The target is the Arm DNA-binding domain-containing protein from Bacteroidales, possibly a single domain of it.

Target sequence: MKIKAICRHEIVYKNGKSPLAIRFTHQRTHKTVSLGISVEPHYWDKETETIAANCPERAALQGQIDNTLASYRKKIQRLEALDIPVNFDTLFDAKQINPLKS

Starting minibinder sequence: SDLEDFFQAVHERDPRGVIMYARKVAAGLAFGHLRVDARRRVDAIAGTGRMDEAALRDIENIVLNAYDDDQDEIARANQ

Structure prediction before any mutation:
Amino acid sequence: MKIKAICRHEIVYKNGKSPLAIRFTHQRTHKTVSLGISVEPHYWDKETETIAANCPERAALQGQIDNTLASYRKKIQRLEALDIPVNFDTLFDAKQINPLKS
Amino acid sequence: SDLEDFFQAVHERDPRGVIMYARKVAAGLAFGHLRVDARRRVDAIAGTGRMDEAALRDIENIVLNAYDDDQDEIARANQ
């Protein structure tokens, strides 16, 4: 399971910003979860997968990205430590994504 | 596009817009099982009448993953 932050530059809001999301890759399949935040796409550094230092809101936005990535990475590490297979079913049954739980 | 309008409604925290554009995005999906499943899930949340932060986030994730799953199936179908 690989995870990374992305900027969905193909979607541009009226205020000129694009939504940020987390992309999960497992066995050539992808899922994307919205971060609920946005940034002007020219502030997105695709190589480092981070917000550029000159972005006015960088500290708040990058902090949210980093916290979310850390939360998912911790979940993955916990699943591995318990010998539970890491896949979309085991990862997204977590309470962090407000799931459509019956 | 309906997808852009959907994300704009989410960004503005506009519950009526979120529901309307979620339904439009779902209707535009290429694969019928994805259209039906996405619409059913969106309508279940809309039917509660409570559009708090959690409900809006749930709809956002339903639409986002249905759209991405549809794009993945289109890509596989074009191989």

All structures and binding effects described here are predicted by computation, and none has been measured.

## Step 1: Asn61His + Asp72Lys

With Asn61His + Asp72Lys in place, the binder's hold on the target is predicted to loosen. Both positions lie on helix 4, where Asn61 grazes the target's Val33 and Ser34, and Asp72 its His30. The variant cannot be placed reliably on the target, and such light contacts do not explain the decline. The starting sequence remains the working design.

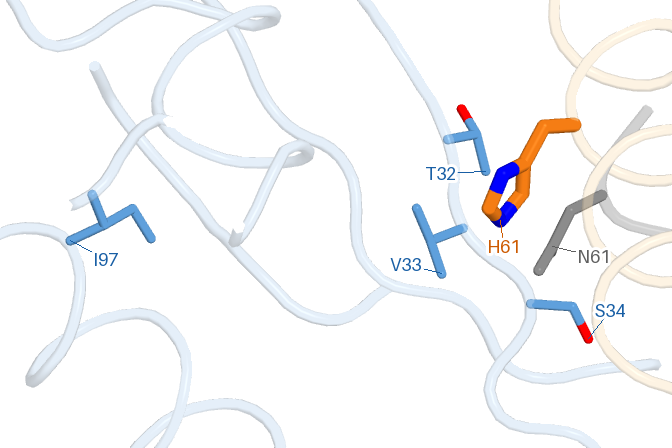
Asn61His beside target Thr32, Val33, Ser34 and Ile97, with the old side chain in gray, the new one in orange and the target's residues in blue. These views use one predicted model apiece and draw its polar contacts as dashes; the text counts only contacts that most of the models share.

## Step 2: Gln8His + Asn61Val

Predicted affinity for Gln8His + Asn61Val is compromised. Gln8, on helix 1, rests against target Tyr13 and Lys14 and hydrogen-bonds to the Lys14 backbone. A histidine ring may be unable to reproduce that bond, but the new geometry is uncertain, and the valine on helix 4 could equally be responsible. Neither is kept.

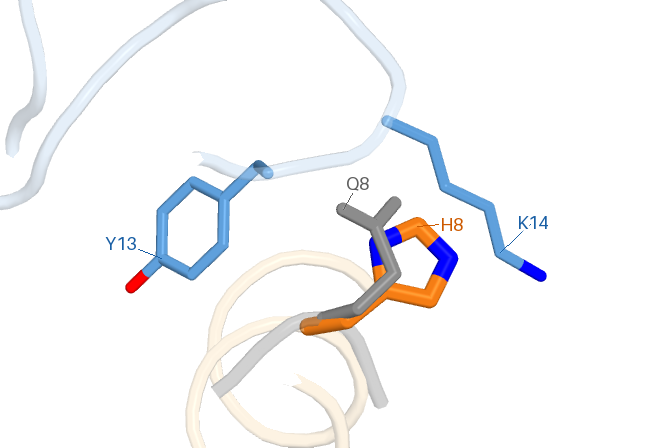
Gln8His with target Tyr13 and Lys14.

## Step 3: Leu64Glu

In the presence of Leu64Glu, modelled binding appears essentially unaffected. Leu64, on helix 4, lies against target Arg8 and Thr32. Glutamate preserves that packing and adds a salt bridge to Arg8, while binder Asp68 settles against target His30. The cost of drawing a charged group out of water may cancel the benefit of the bridge. The working design keeps leucine.

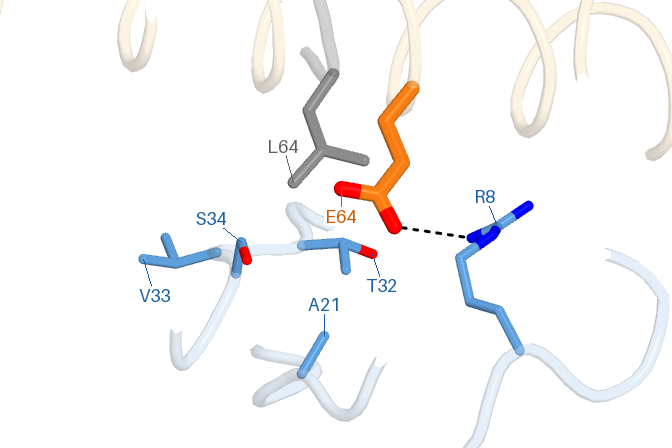
Leu64Glu among target Arg8, Ala21, Thr32, Val33 and Ser34.

## Step 4: Asp68Trp

Once Asp68Trp is present, the binder's grip is expected to weaken. Asp68, on helix 4, forms a salt bridge with target Arg8 and a hydrogen bond with target Thr32. No dependable arrangement emerges for tryptophan, but a bulky, neutral ring cannot pair with arginine's charge as aspartate does, which probably contributes to the loss. Asp68 stays.

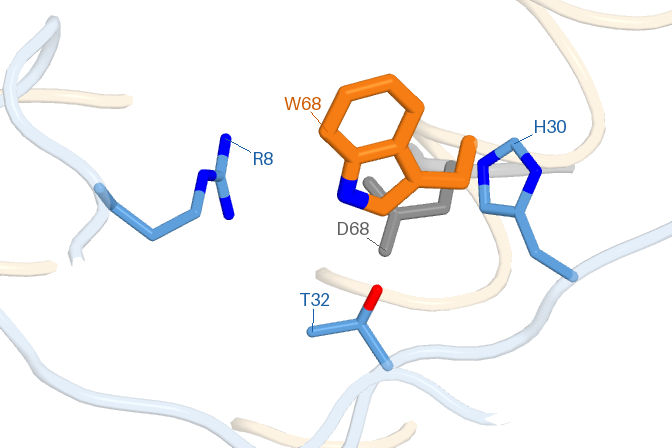
Asp68Trp near target Arg8, His30 and Thr32.

## Step 5: His11Thr + Asp58Thr

For His11Thr + Asp58Thr, computed affinity is reduced. His11, on helix 1, leans on target Tyr13 and hydrogen-bonds to target Asn15, while Asp58, on helix 4, hydrogen-bonds to target Asn98. Threonine may be too short to stand in for histidine, although the new contacts are unresolved and the two effects cannot be separated. The pair is set aside.

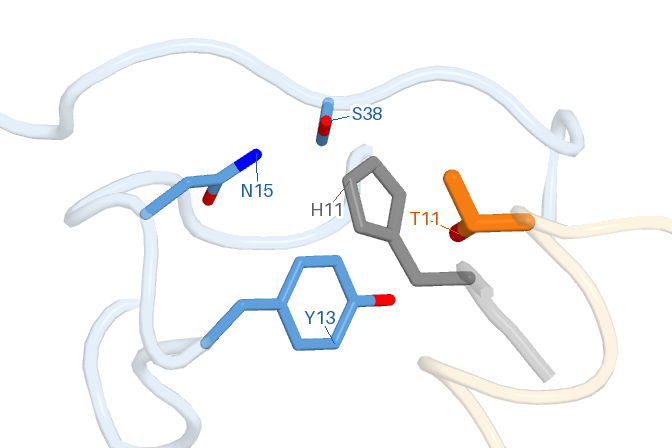
His11Thr with target Tyr13, Asn15 and Ser38.

## Step 6: Glu60Ala

With Glu60Ala, binding appears diminished in the prediction. Glu60, on helix 4, both touches and hydrogen-bonds to Ser34, which lies in a strand of the target. Where the variant sits is unclear, but alanine's methyl group has neither the reach nor the oxygen atoms for that bond, a likely reason for the decline. Glu60 is retained.

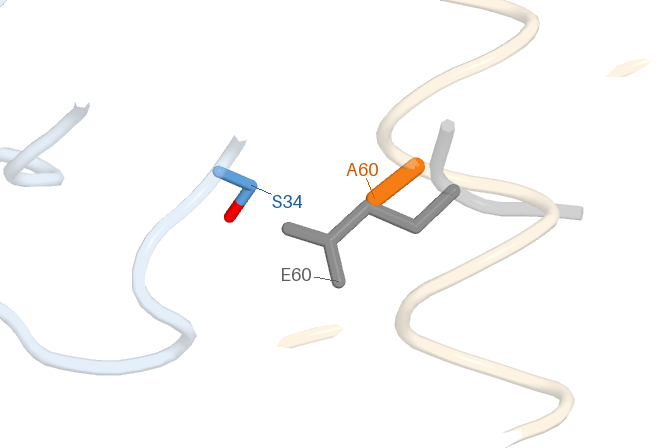
Glu60Ala beside target Ser34.

## Step 7: Gln8Tyr + His11Ile

When the binder carries Gln8Tyr + His11Ile, its hold is predicted to slacken. The original helix 1 pair packs against target Tyr13 and supplies hydrogen bonds to the target's Lys14 backbone and Asn15. Isoleucine's side chain cannot hydrogen-bond, and tyrosine carries its polar group on a large, rigid ring. They may suit this loop poorly, though there is no trustworthy structure to confirm it. Both are dropped.

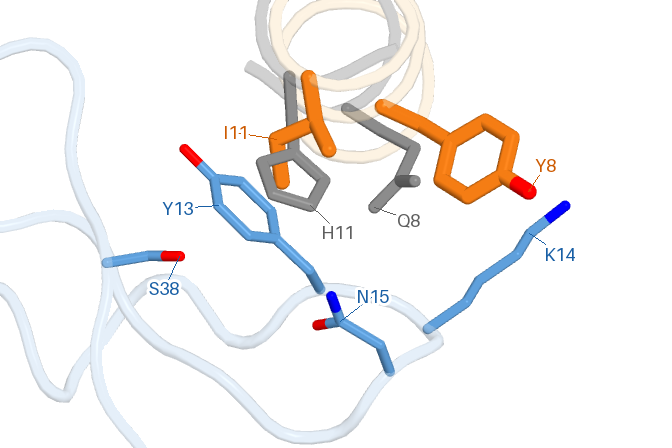
Gln8Tyr + His11Ile with target Tyr13, Lys14, Asn15 and Ser38.

## Step 8: Asp58Pro + Ile62Val

Predicted affinity for Asp58Pro + Ile62Val is about unaltered. On helix 4, proline cannot make Asp58's hydrogen bond to target Asn98, and Ile62 has no lasting target contact to lose. This suggests that the bond is dispensable and that His11Thr mattered more in step 5, but the variant's uncertain placement makes both inferences tentative. The working design is unchanged.

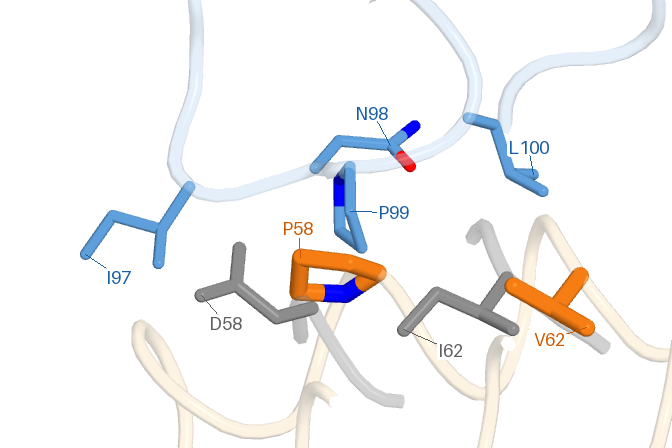
Asp58Pro + Ile62Val near target Ile97, Asn98, Pro99 and Leu100.

## Step 9: Glu4Asn + Ala30Ser + Asp72Glu

In the presence of Glu4Asn + Ala30Ser + Asp72Glu, modelled binding appears enhanced. On helix 1, Asn4 brushes target Glu10, Ile11 and Val12, as Glu4 did. Binder position 30, in a loop, makes no sustained contact either way, and Glu72 skims target Arg28 as well as His30.

These faint contacts do not explain the gain. Removing a negative charge near target Glu10 might help, as might extending one toward target Arg28. All three substitutions enter the working design.

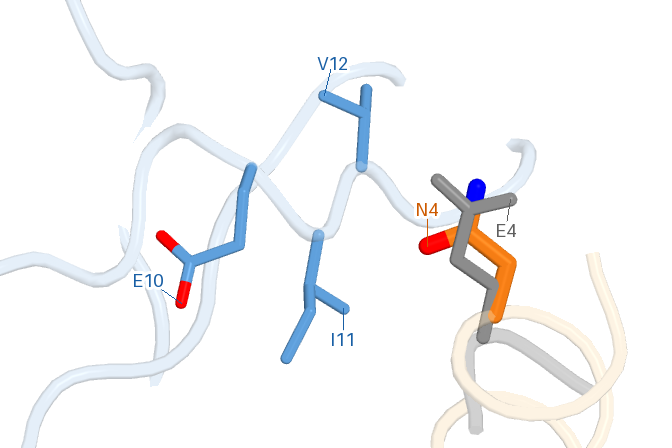
Glu4Asn alongside target Glu10, Ile11 and Val12.

## Step 10: Glu60Asp

With Glu60Asp present, the binder's hold is expected to loosen sharply. Aspartate keeps the charge but is one methylene shorter, so it may fall short of target Ser34. The new complex is too uncertain to show this directly. Together with the alanine result, however, it suggests that this position needs reach as well as a hydrogen-bond acceptor. Glutamate stays.

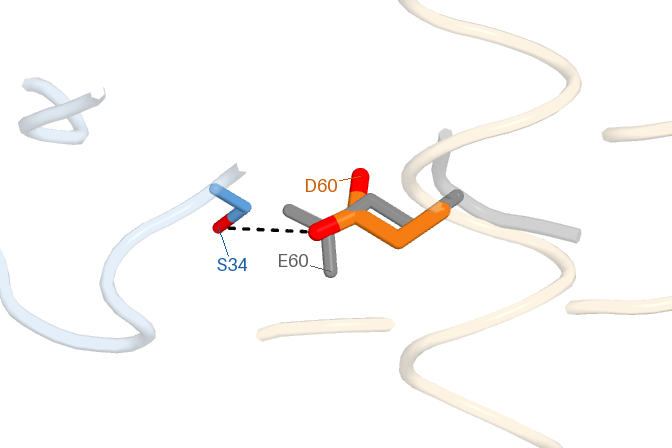
Glu60Asp beside target Ser34.

## Step 11: Gln8Met + Leu64Phe

Computed affinity for Gln8Met + Leu64Phe is severely compromised. Methionine lacks the amide with which Gln8 bonds to the backbone of target Lys14, and phenylalanine may crowd the spot where Leu64 meets target Arg8 and Thr32. Either could be costly, and no reliable binding mode is available to decide between them. Neither is carried forward.

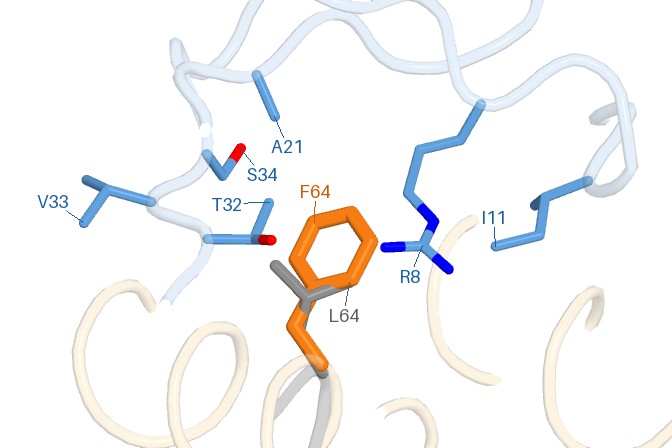
Leu64Phe among target Arg8, Ile11, Ala21, Thr32, Val33 and Ser34.

## Step 12: Glu60Asn + Asp68Asn

With Glu60Asn + Asp68Asn, predicted binding appears greatly diminished. Both acids become neutral amides, shortening the side chain that reached target Ser34 and removing the charge that paired with target Arg8. The new contacts cannot be established, but the result agrees with the earlier single substitutions at these positions. The working design keeps both acids.

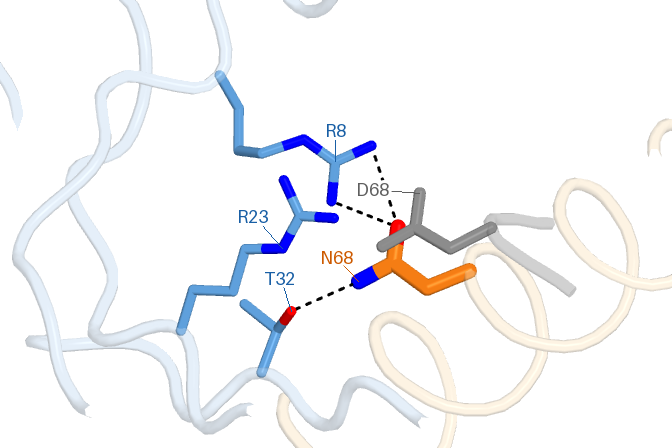
Asp68Asn near target Arg8, Arg23 and Thr32.

## Step 13: Asn4Gln + Ala54Arg

Provided Asn4Gln + Ala54Arg is present, the binder's hold is predicted to tighten. Where Asn4 only brushed the target, the longer Gln4 packs against its Ile11 and hydrogen-bonds to its Val12 backbone. Arg54, on helix 4, has no persistent contact in this model, like the alanine before it, and binder Phe7 loses its packing against target Tyr13. Glutamine's reach is a plausible explanation, though it is not tested alone. Both substitutions are adopted.

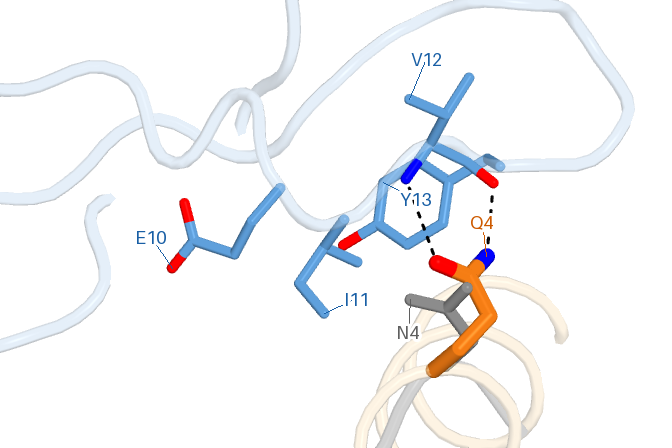
Asn4Gln with target Glu10, Ile11, Val12 and Tyr13.

## Step 14: Ser30Ala + Leu64Val

For Ser30Ala + Leu64Val, predicted affinity is improved. Binder position 30 returns to alanine, still without engaging the target. Val64 keeps leucine's contact with target Thr32 but gives up the one with Arg8. On helix 1, Phe7 now meets target Pro19, and Gln8 ceases to pack against target Tyr13. The smaller valine may let the binder settle differently, but the loop substitution could also contribute. Both join the working design.

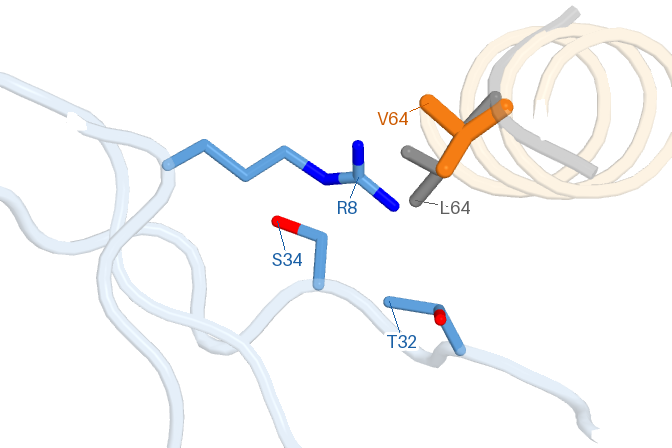
Leu64Val near target Arg8, Thr32 and Ser34.

## Step 15: Phe7Ala

In the presence of Phe7Ala, computed binding appears enhanced. Phe7 lies against target Arg8, Ile11 and Pro19, whereas alanine reaches only Ile11. New contacts form elsewhere: Arg41, on the binder's helix 3, hydrogen-bonds to the backbone of target Pro99 and rests against target Ser102, and binder Asn61 also meets Pro99. Removing the ring may allow a fit that engages the target's C-terminal stretch, trading local packing for a broader interface. Ala7 is kept.

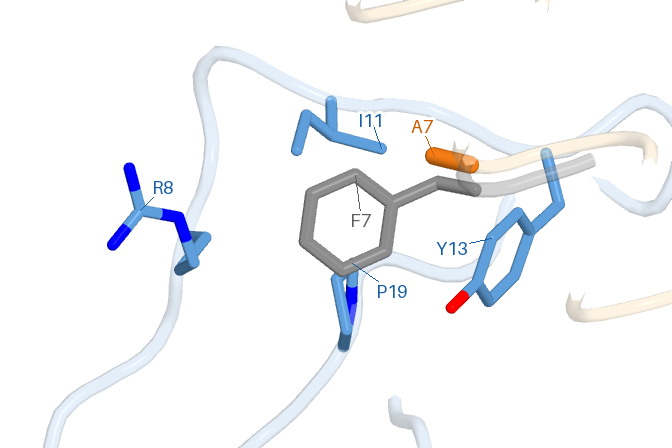
Phe7Ala among target Arg8, Ile11, Tyr13 and Pro19.

## Step 16: Gln4Asn + Gly32Glu + Arg54Ala

With Gln4Asn + Gly32Glu + Arg54Ala in place, the binder's grip is expected to loosen. Asn4 retains the hydrogen bond to the backbone of target Val12 but no longer packs against Ile11. Arg54 by now rests on target Ile97, a contact that alanine loses. Binder position 32, on helix 3, makes no stable contact before or after.

Binder Arg41 also lets go of target Pro99 and Ser102, and binder Asn61 of Pro99. The decline may reflect these losses together and cannot be assigned to one substitution. None of the three is kept.

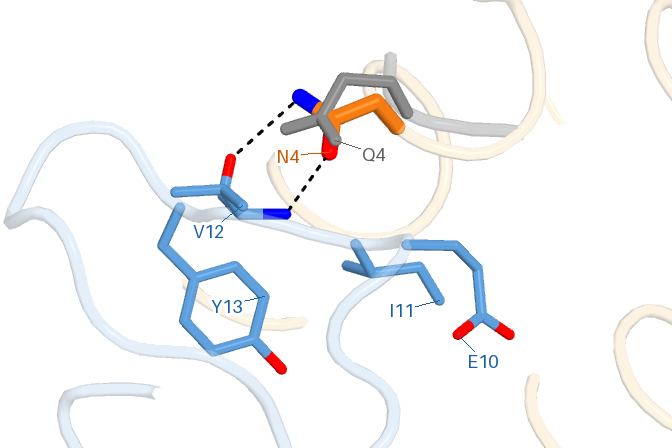
Gln4Asn with target Glu10, Ile11, Val12 and Tyr13.

## The resulting design

The best design overall is the working design from step 15, which is predicted to bind far better than the starting sequence. It differs from the start by Glu4Gln + Phe7Ala + Ala54Arg + Leu64Val + Asp72Glu, and its interface is modelled with confidence.

Final sequence: SDLQDFAQAVHERDPRGVIMYARKVAAGLAFGHLRVDARRRVDAIAGTGRMDERALRDIENIVVNAYDDDQEEIARANQ

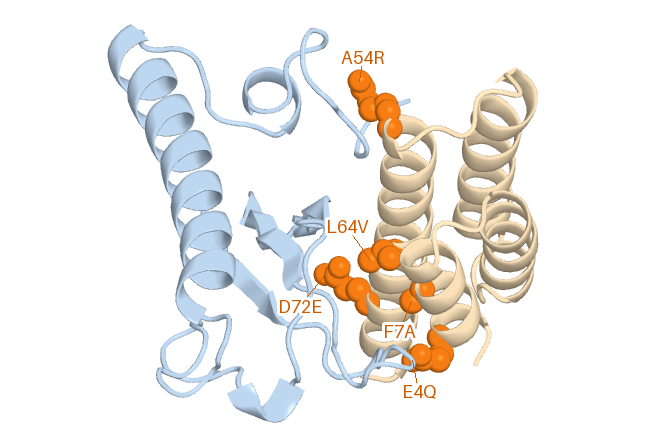
The whole final complex, with the target in pale blue, the binder in pale orange and the side chains that differ from the start as orange spheres.

## What this target wants from a binder

On helix 4, the predictions favor glutamate at position 60, long enough to hydrogen-bond to target Ser34, and aspartate at 68, paired with target Arg8. Single substitutions support both choices. Between them, the amides of Asn61 and Asn65 hydrogen-bond to the target's backbone at Ser34 and Thr32, respectively, and lie against its Pro99 and Leu100. A compact valine appears to suit binder position 64, although it was tested only in a pair.

On helix 1, the predictions favor glutamines at 4 and 8, which bond to the target's backbone at Val12 and Lys14, and a small alanine over phenylalanine at 7. The binder's Leu3, Gln4 and Ala7 gather around target Ile11, its His11 rests on target Tyr13, and its Glu12 forms a salt bridge with target Lys14. Elsewhere on the binder, the long arginines at 41 and 54 extend the interface to the target's C-terminal stretch, though their separate contributions are untested.

The predictions argue most clearly against shortening binder Glu60 or placing tryptophan at 68. With less certainty, since these substitutions came in combinations, they also disfavor neutralizing the binder's Asp68, replacing its Gln8, His11 or Asn61, and putting an aromatic ring at position 64.